The target is an excisionase family DNA binding domain from Lactobacillales.

Target sequence: MYYTVQQTAENLEIELGYLMHLIQTKQVKTVEVDGEVLLNSAQFDFFLKQRERLLEEYQKYLDEPIPEDIDIKDED

Starting minibinder sequence: QSEEIRKAIAEIEEQINNMFSDTLAIIAQILNEAEGEGDEEEAEERAQQIFDKMRKQFRRLLKELKKLKAKESQ

Predicted complex (target, then binder):
Amino acid sequence: MYYTVQQTAENLEIELGYLMHLIQTKQVKTVEVDGEVLLNSAQFDFFLKQRERLLEEYQKYLDEPIPEDIDIKDED
Amino acid sequence: QSEEIRKAIAEIEEQINNMFSDTLAIIAQILNEAEGEGDEEEAEERAQQIFDKMRKQFRRLLKELKKLKAKESQ
Repeated sequence: MYYTVQQTAENLEIELGYLMHLIQTKQVKTVEVDGEVLLNSAQFDFFLKQRERLLEEYQKYLDEPIPEDIDIKDED
Repeated sequence: QSEEIRKAIAEIEEQINNMFSDTLAIIAQILNEAEGEGDEEEAEERAQQIFDKMRKQFRRLLKELKKLKAKESQ
């Protein structure tokens, strides 16, 4: 899907100015269609899927007591 | 005191936000650079490794944030 710069910033939950910086430094891909800058959201699918999974893990983590000294640090 | 705790909380929250934004940019660049070169699976594996490093740091920051927020509520 192609979204505007503002829609992309909202979807990624990042500041508009930061996304504009990524565009200016060519860290993300854009296309121009009829004078409008658009971004293909597919380039963010991996990150967004992983972030969603992480936030779900975080919710479960908050609901349980945290073991302090068991060999859990290096396990997921 | 209370002001010091609030400042420490804000600093950790800023670190978390910056960590997500930085990781997003790195992963997007890696995957975009690999597009059309036939190495997309290797690039995705590298992106996963980068995300996993961020996840470990995220969990450490959350533990610290949870402790500070508990102190602030007292």

All structures and outcomes described here are computed predictions, and none has been tested experimentally.

The first trial combines S21Q and F51R. Binder Ser21 contacts target Tyr18, while binder Phe51 lies against target Phe47, Gln50, Arg51 and Leu54. In this variant, predicted recognition is far poorer than in the parent sequence, the best design so far. No reliable pose emerges. Arginine may be ill suited to a largely nonpolar site beside target Arg51, although neither mutation is tested alone.

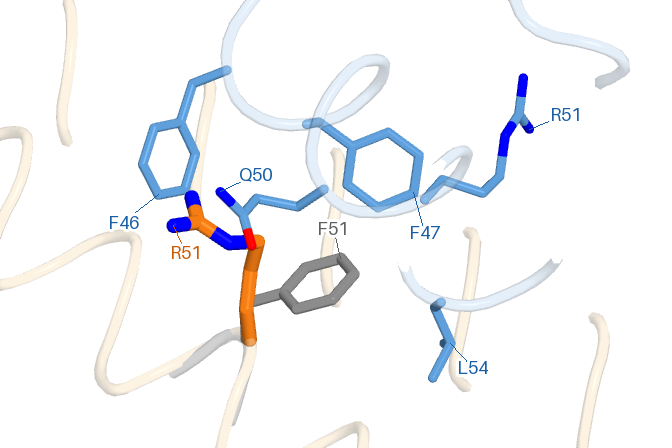
F51R overlaid on the parent pose, with the old side chain gray, the new one orange, and target residues including Phe47, Arg51 and Leu54 blue. Dashes in these pictures mark polar contacts in a single prediction; only those that persist from model to model count as bonds in the text.

The next mutations are N32H, R59Y and K63I. Binder Asn32 hydrogen bonds to target Lys29 and Gln43, binder Arg59 pairs with target Glu57, and binder Lys63 grazes target Tyr61 and Ile66. If these mutations are introduced, the predicted verdict is impairment. Binder His32 loses both hydrogen bonds, a plausible cost, while the salt bridge to target Glu57 passes to binder Arg55.

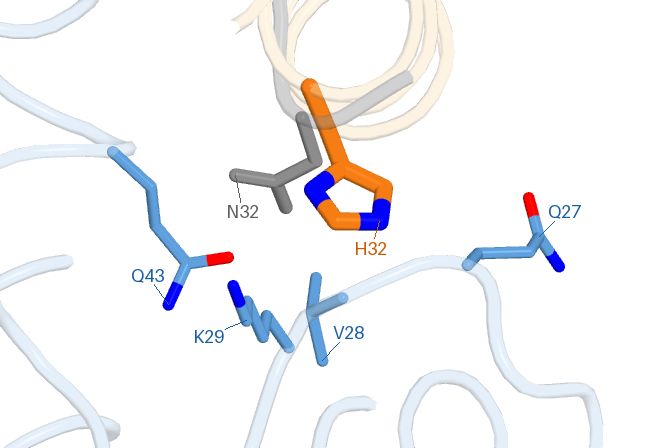
N32H beside target Lys29 and Gln43.

L24E and Q48R alter a leucine touching target Leu12, Phe44 and Phe47 and a glutamine touching target Phe46 and Gln50. Built from the parent sequence, this variant is predicted to be much the weaker binder. It cannot be placed with confidence. Burying a carboxylate among hydrophobic side chains is a likely penalty, though Q48R may contribute.

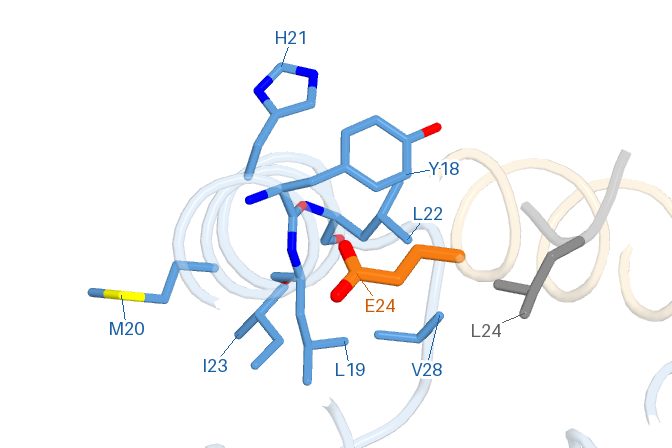
L24E overlaid on the parent pose, with target Tyr18, Leu22 and Val28.

F20L, L24A and K63R change the same leucine, the peripheral lysine and binder Phe20, which rests on target Phe47 and Leu54. The direction of predicted binding is steeply downward. Binder Leu20 and Ala24 retain only target Phe47, suggesting that shrinking both leaves the hydrophobic surface poorly covered.

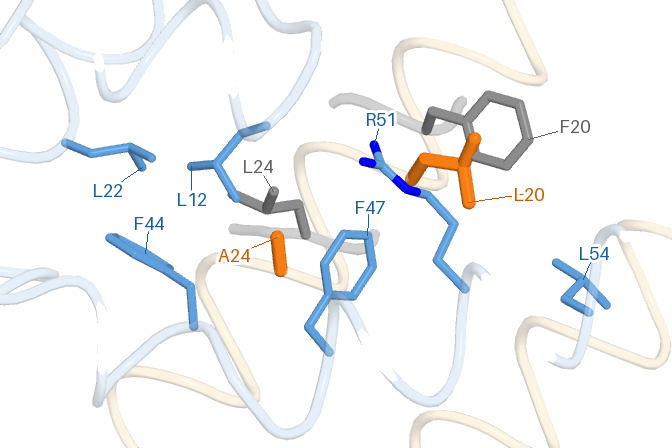
L24A and F20L with target Leu12, Phe44, Phe47 and Leu54.

K63R next accompanies L31F and K66R. Binder Leu31 touches target Phe46, and binder Lys66 touches target Ile66. In this variant, modelled recognition is essentially intact, and the parent sequence stays. Binder Phe31 keeps its partner and binder Arg66 adds target Tyr61 and Leu62, but binder Asn32 loses a backbone hydrogen bond, perhaps offsetting the gain.

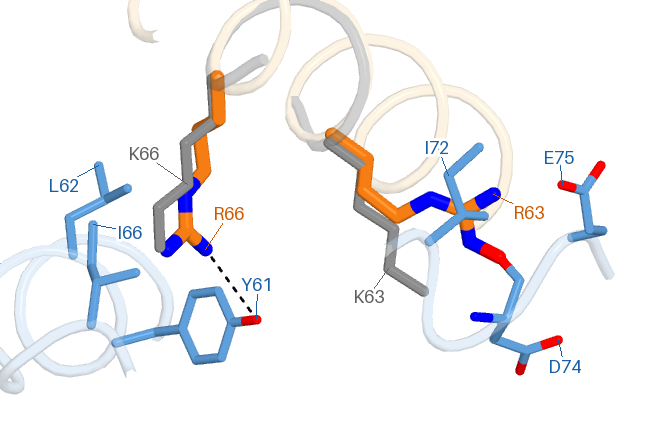
K66R and K63R near target Tyr61, Leu62 and Ile66, with the old binder overlaid on the new pose.

F20Y, A25N and Q29S affect residues that meet, respectively, target Phe47 and Leu54, target Leu22 and, faintly, target Gln27. If all three are introduced, the computed verdict is severe impairment. No dependable pose is available to explain it, although asparagine may be too large or polar to sit against target Leu22.

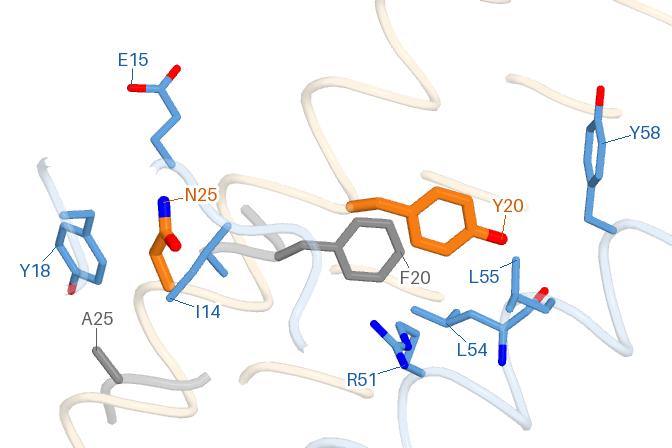
F20Y and A25N with target Ile14, Tyr18, Arg51 and Leu54.

In I27V, E35L and A47V, the original isoleucine and alanine both touch target Phe46, and the loop glutamate forms a salt bridge with target Lys29. The resulting variant is expected to bind far more weakly than the parent sequence. Its placement is uncertain. Reshaping both helices around target Phe46 may spoil the fit, with the lost charge a possible further cost.

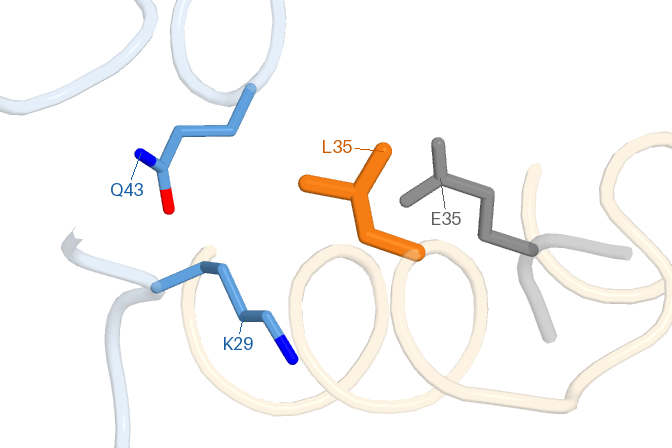
E35L beside target Lys29 and Gln43.

A25Q, Q48R and F58M replace the alanine on target Leu22, the glutamine on target Phe46 and Gln50, and a phenylalanine on target Leu54 and Tyr58. Predicted binding moves sharply downward, with no trustworthy pose. Both Q48R and a larger residue at binder position 25 have appeared in earlier losses, which makes them suspects without isolating either.

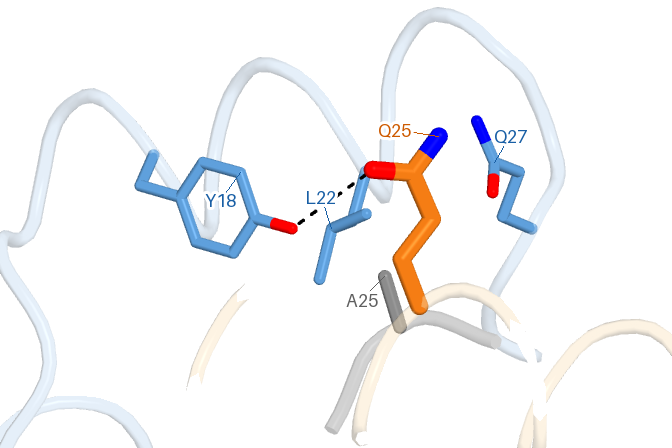
A25Q among target Tyr18, Leu22 and Gln27.

F20Y returns with Q29E, changing the ring on target Phe47 and Leu54 and the glutamine near target Gln27. In this variant, predicted recognition is about the same, and neither mutation is kept. Binder Tyr20 hydrogen bonds to target Arg51 and the target Leu12 backbone, while nearby packing against target Phe44 is lost. Tyrosine thus seems tolerable, pointing to A25N or Q29S in the earlier loss.

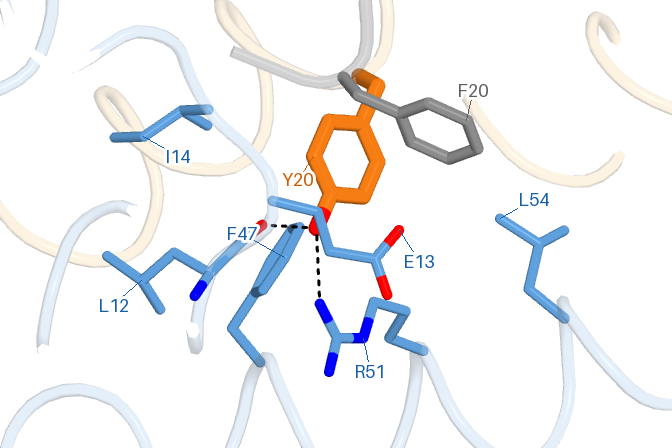
F20Y with target Leu12, Ile14, Phe47 and Arg51.

A25G, K63R and L65V alter the alanine on target Leu22, the lysine skimming target Tyr61 and Ile66, and a leucine without a consistent target partner. If they are introduced, the predicted verdict is improvement, and the variant becomes the parent sequence. Binder Gln29 gains a backbone-to-backbone hydrogen bond with target Gln27, perhaps because glycine lets the first helix approach more closely. Binder Arg63 meets target Glu68 and binder Arg60 pairs with target Glu75, so the target's acidic tail may also contribute.

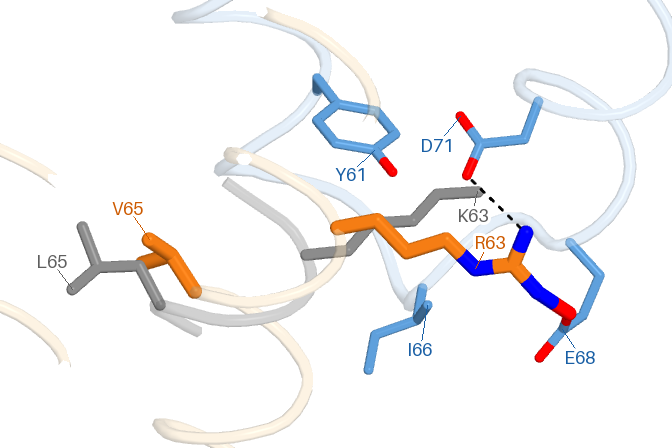
K63R and L65V with target Tyr61, Ile66 and Glu68.

F51L and K56R change the ring lying on target Phe47, Gln50, Arg51 and Leu54 and a lysine bonded to the backbone of target Asp74. Built from the new parent sequence, this is predicted to be a far weaker binder. Binder Leu51 reaches only target Phe46 and Gln50, and binder Arg56 has no lasting contact. Together with F51R, this suggests that the site needs a broad aromatic face.

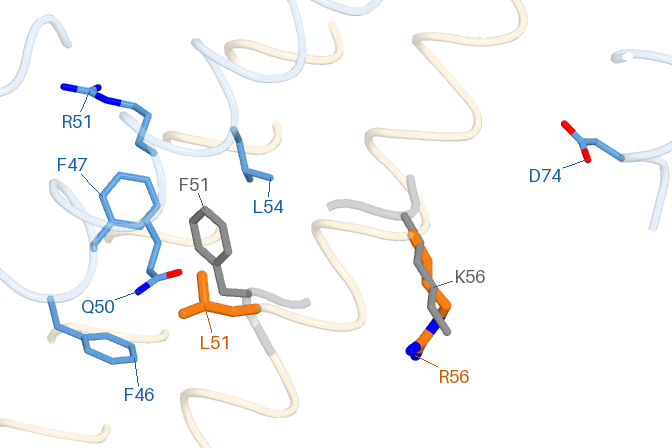
F51L and K56R with target Phe46, Phe47, Gln50, Leu54 and Asp74.

F20L, F51W and L62A replace the two phenylalanines sharing target Phe47 and Leu54, plus a leucine on target Tyr58 and Tyr61. The direction of predicted binding is upward, and all three are carried forward. Binder Trp51 keeps the partners of the old ring, binder Ala62 still meets both tyrosines, and binder Leu20 makes only light contact. Binder Leu24 adds target Ile14 and Leu22. The larger indole may fill its site better, though credit cannot be separated. The tolerance of F20L here also casts suspicion on L24A in the fourth trial.

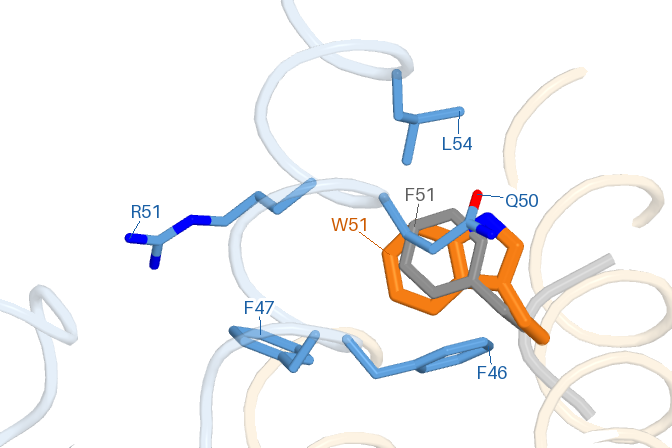
F51W against target Phe47, Gln50, Arg51 and Leu54.

D22E, E35L and R55F affect an aspartate grazing target Tyr18, the glutamate paired with target Lys29, and an arginine engaging target Leu54 and Glu57. In this variant, computed recognition is roughly unchanged, and the parent sequence stands. Both salt bridges disappear, but binder Phe55 still lies on the same residues, and binder Ile16 and Leu20 gain packing. These charge pairs appear dispensable here, implicating the valines in the seventh trial.

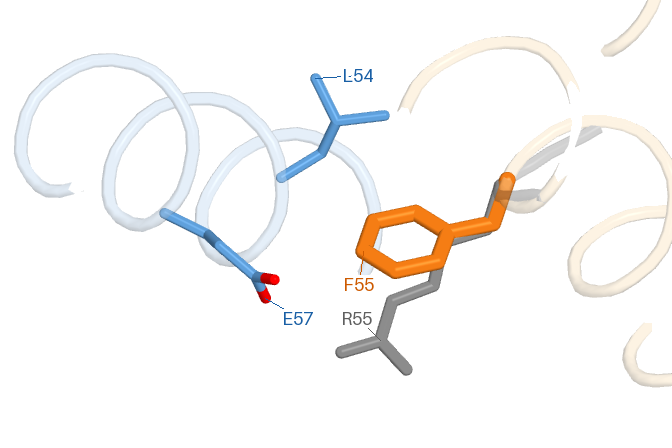
R55F beside target Leu54 and Glu57.

I16L and E44A change residues that lightly brush target Tyr58 and Phe46, respectively, while F58M replaces the ring on target Leu54 and Tyr58. If these are introduced, the modelled verdict is impairment. Binder Leu16 and Met58 both contact target Tyr58, but binder Ala44 and Gln48 lose touch with target Phe46. Thinner cover there, or the exchange of a rigid ring for a flexible chain, could be responsible.

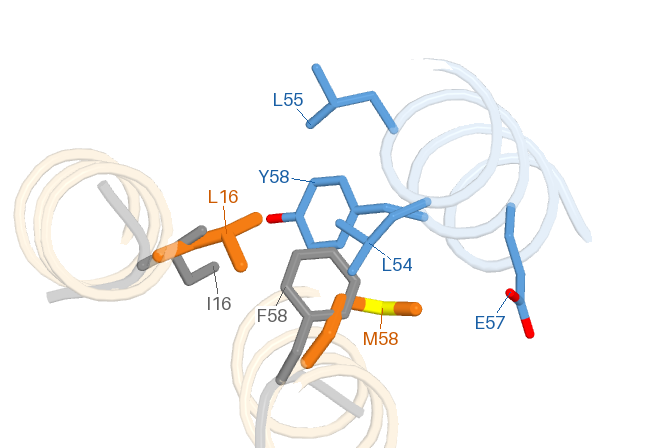
F58M and I16L with target Leu54, Glu57 and Tyr58.

S21N, Q48H and A70S alter the serine on target Tyr18, the glutamine on target Phe46 and Gln50, and an alanine on target Ile66. The variant is predicted to be neither stronger nor weaker than the parent sequence, which is retained. Binder Asn21 and His48 preserve packing without the old hydrogen bonds, suggesting that those bonds are not essential, and binder Ser70 makes looser contact.

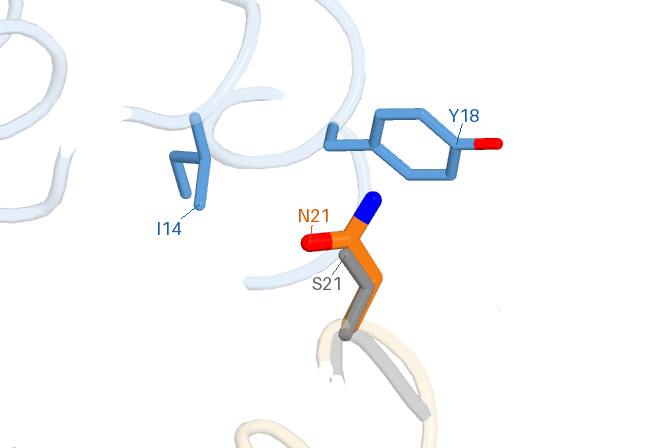
S21N near target Ile14 and Tyr18.

S21Y, E35D and Q48Y revisit that serine and glutamine, along with the glutamate paired with target Lys29. Predicted binding moves downward. Binder Tyr21 adds target Ile14 and Glu15, binder Asp35 keeps the salt bridge, and binder Tyr48 stays on target Phe46. However, binder Leu24, Asn32 and Arg55 lose interactions, so the bulky rings may shift the binder.

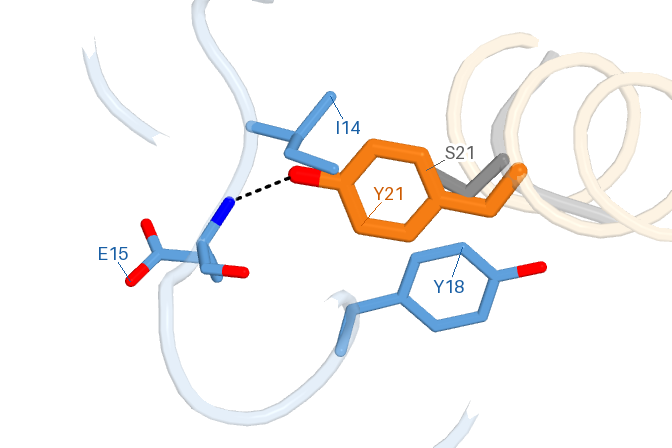
S21Y with target Ile14, Glu15 and Tyr18.

I16M and E44M replace the residues in marginal contact with target Tyr58 and Phe46. In this variant, predicted recognition is better, and both mutations are kept. Binder Met16 now rests on target Tyr58 and binder Met44 on target Phe46. Long, flexible, nonpolar side chains probably reach these rings more fully, although their separate contributions are unknown.

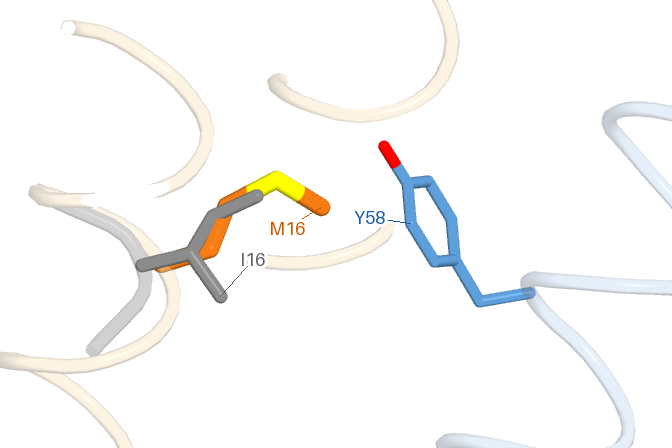
I16M beside target Tyr58.

This variant is the best overall and is predicted to bind far better than the starting design. It carries I16M, F20L, A25G, E44M, F51W, L62A, K63R and L65V.

Final sequence: QSEEIRKAIAEIEEQMNNMLSDTLGIIAQILNEAEGEGDEEEAMERAQQIWDKMRKQFRRLAREVKKLKAKESQ

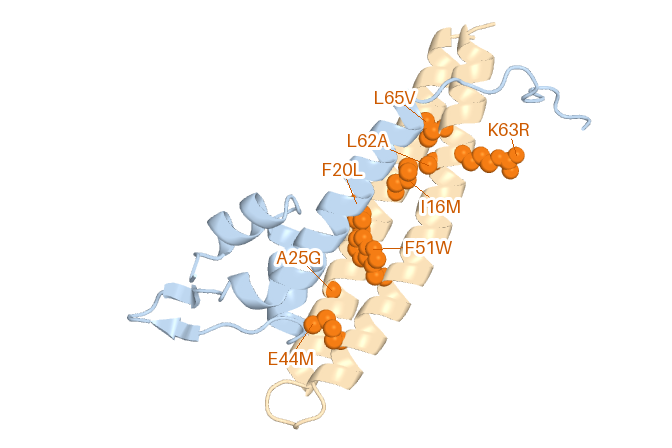
The final complex, with the target pale blue, the binder pale orange and side chains that differ from the start as orange spheres.

The predictions favor a binder that covers the target's hydrophobic surface from Phe44, Phe46 and Phe47 through Leu54 to Tyr58. Since mutations always come in groups, individual preferences are inferred. The center of the interface favors leucine at binder position 24, a large aromatic residue at 51 and phenylalanine at 58. Binder Ile27, Met44 and Ala47 surround target Phe46, and binder Met16 extends the cover of target Tyr58. Binder position 25 is best kept very small, and binder Asn32 supplies hydrogen bonds around target Lys29 and Gln43. Binder positions 20, 35 and 55 appear more permissive.

The predictions disfavor charged or smaller side chains at binder positions 24 and 51, larger polar ones at 25, arginine at 48, methionine at 58, and the paired valines at 27 and 47 or tyrosines at 21 and 48. Close nonpolar fit appears to matter more than any single salt bridge.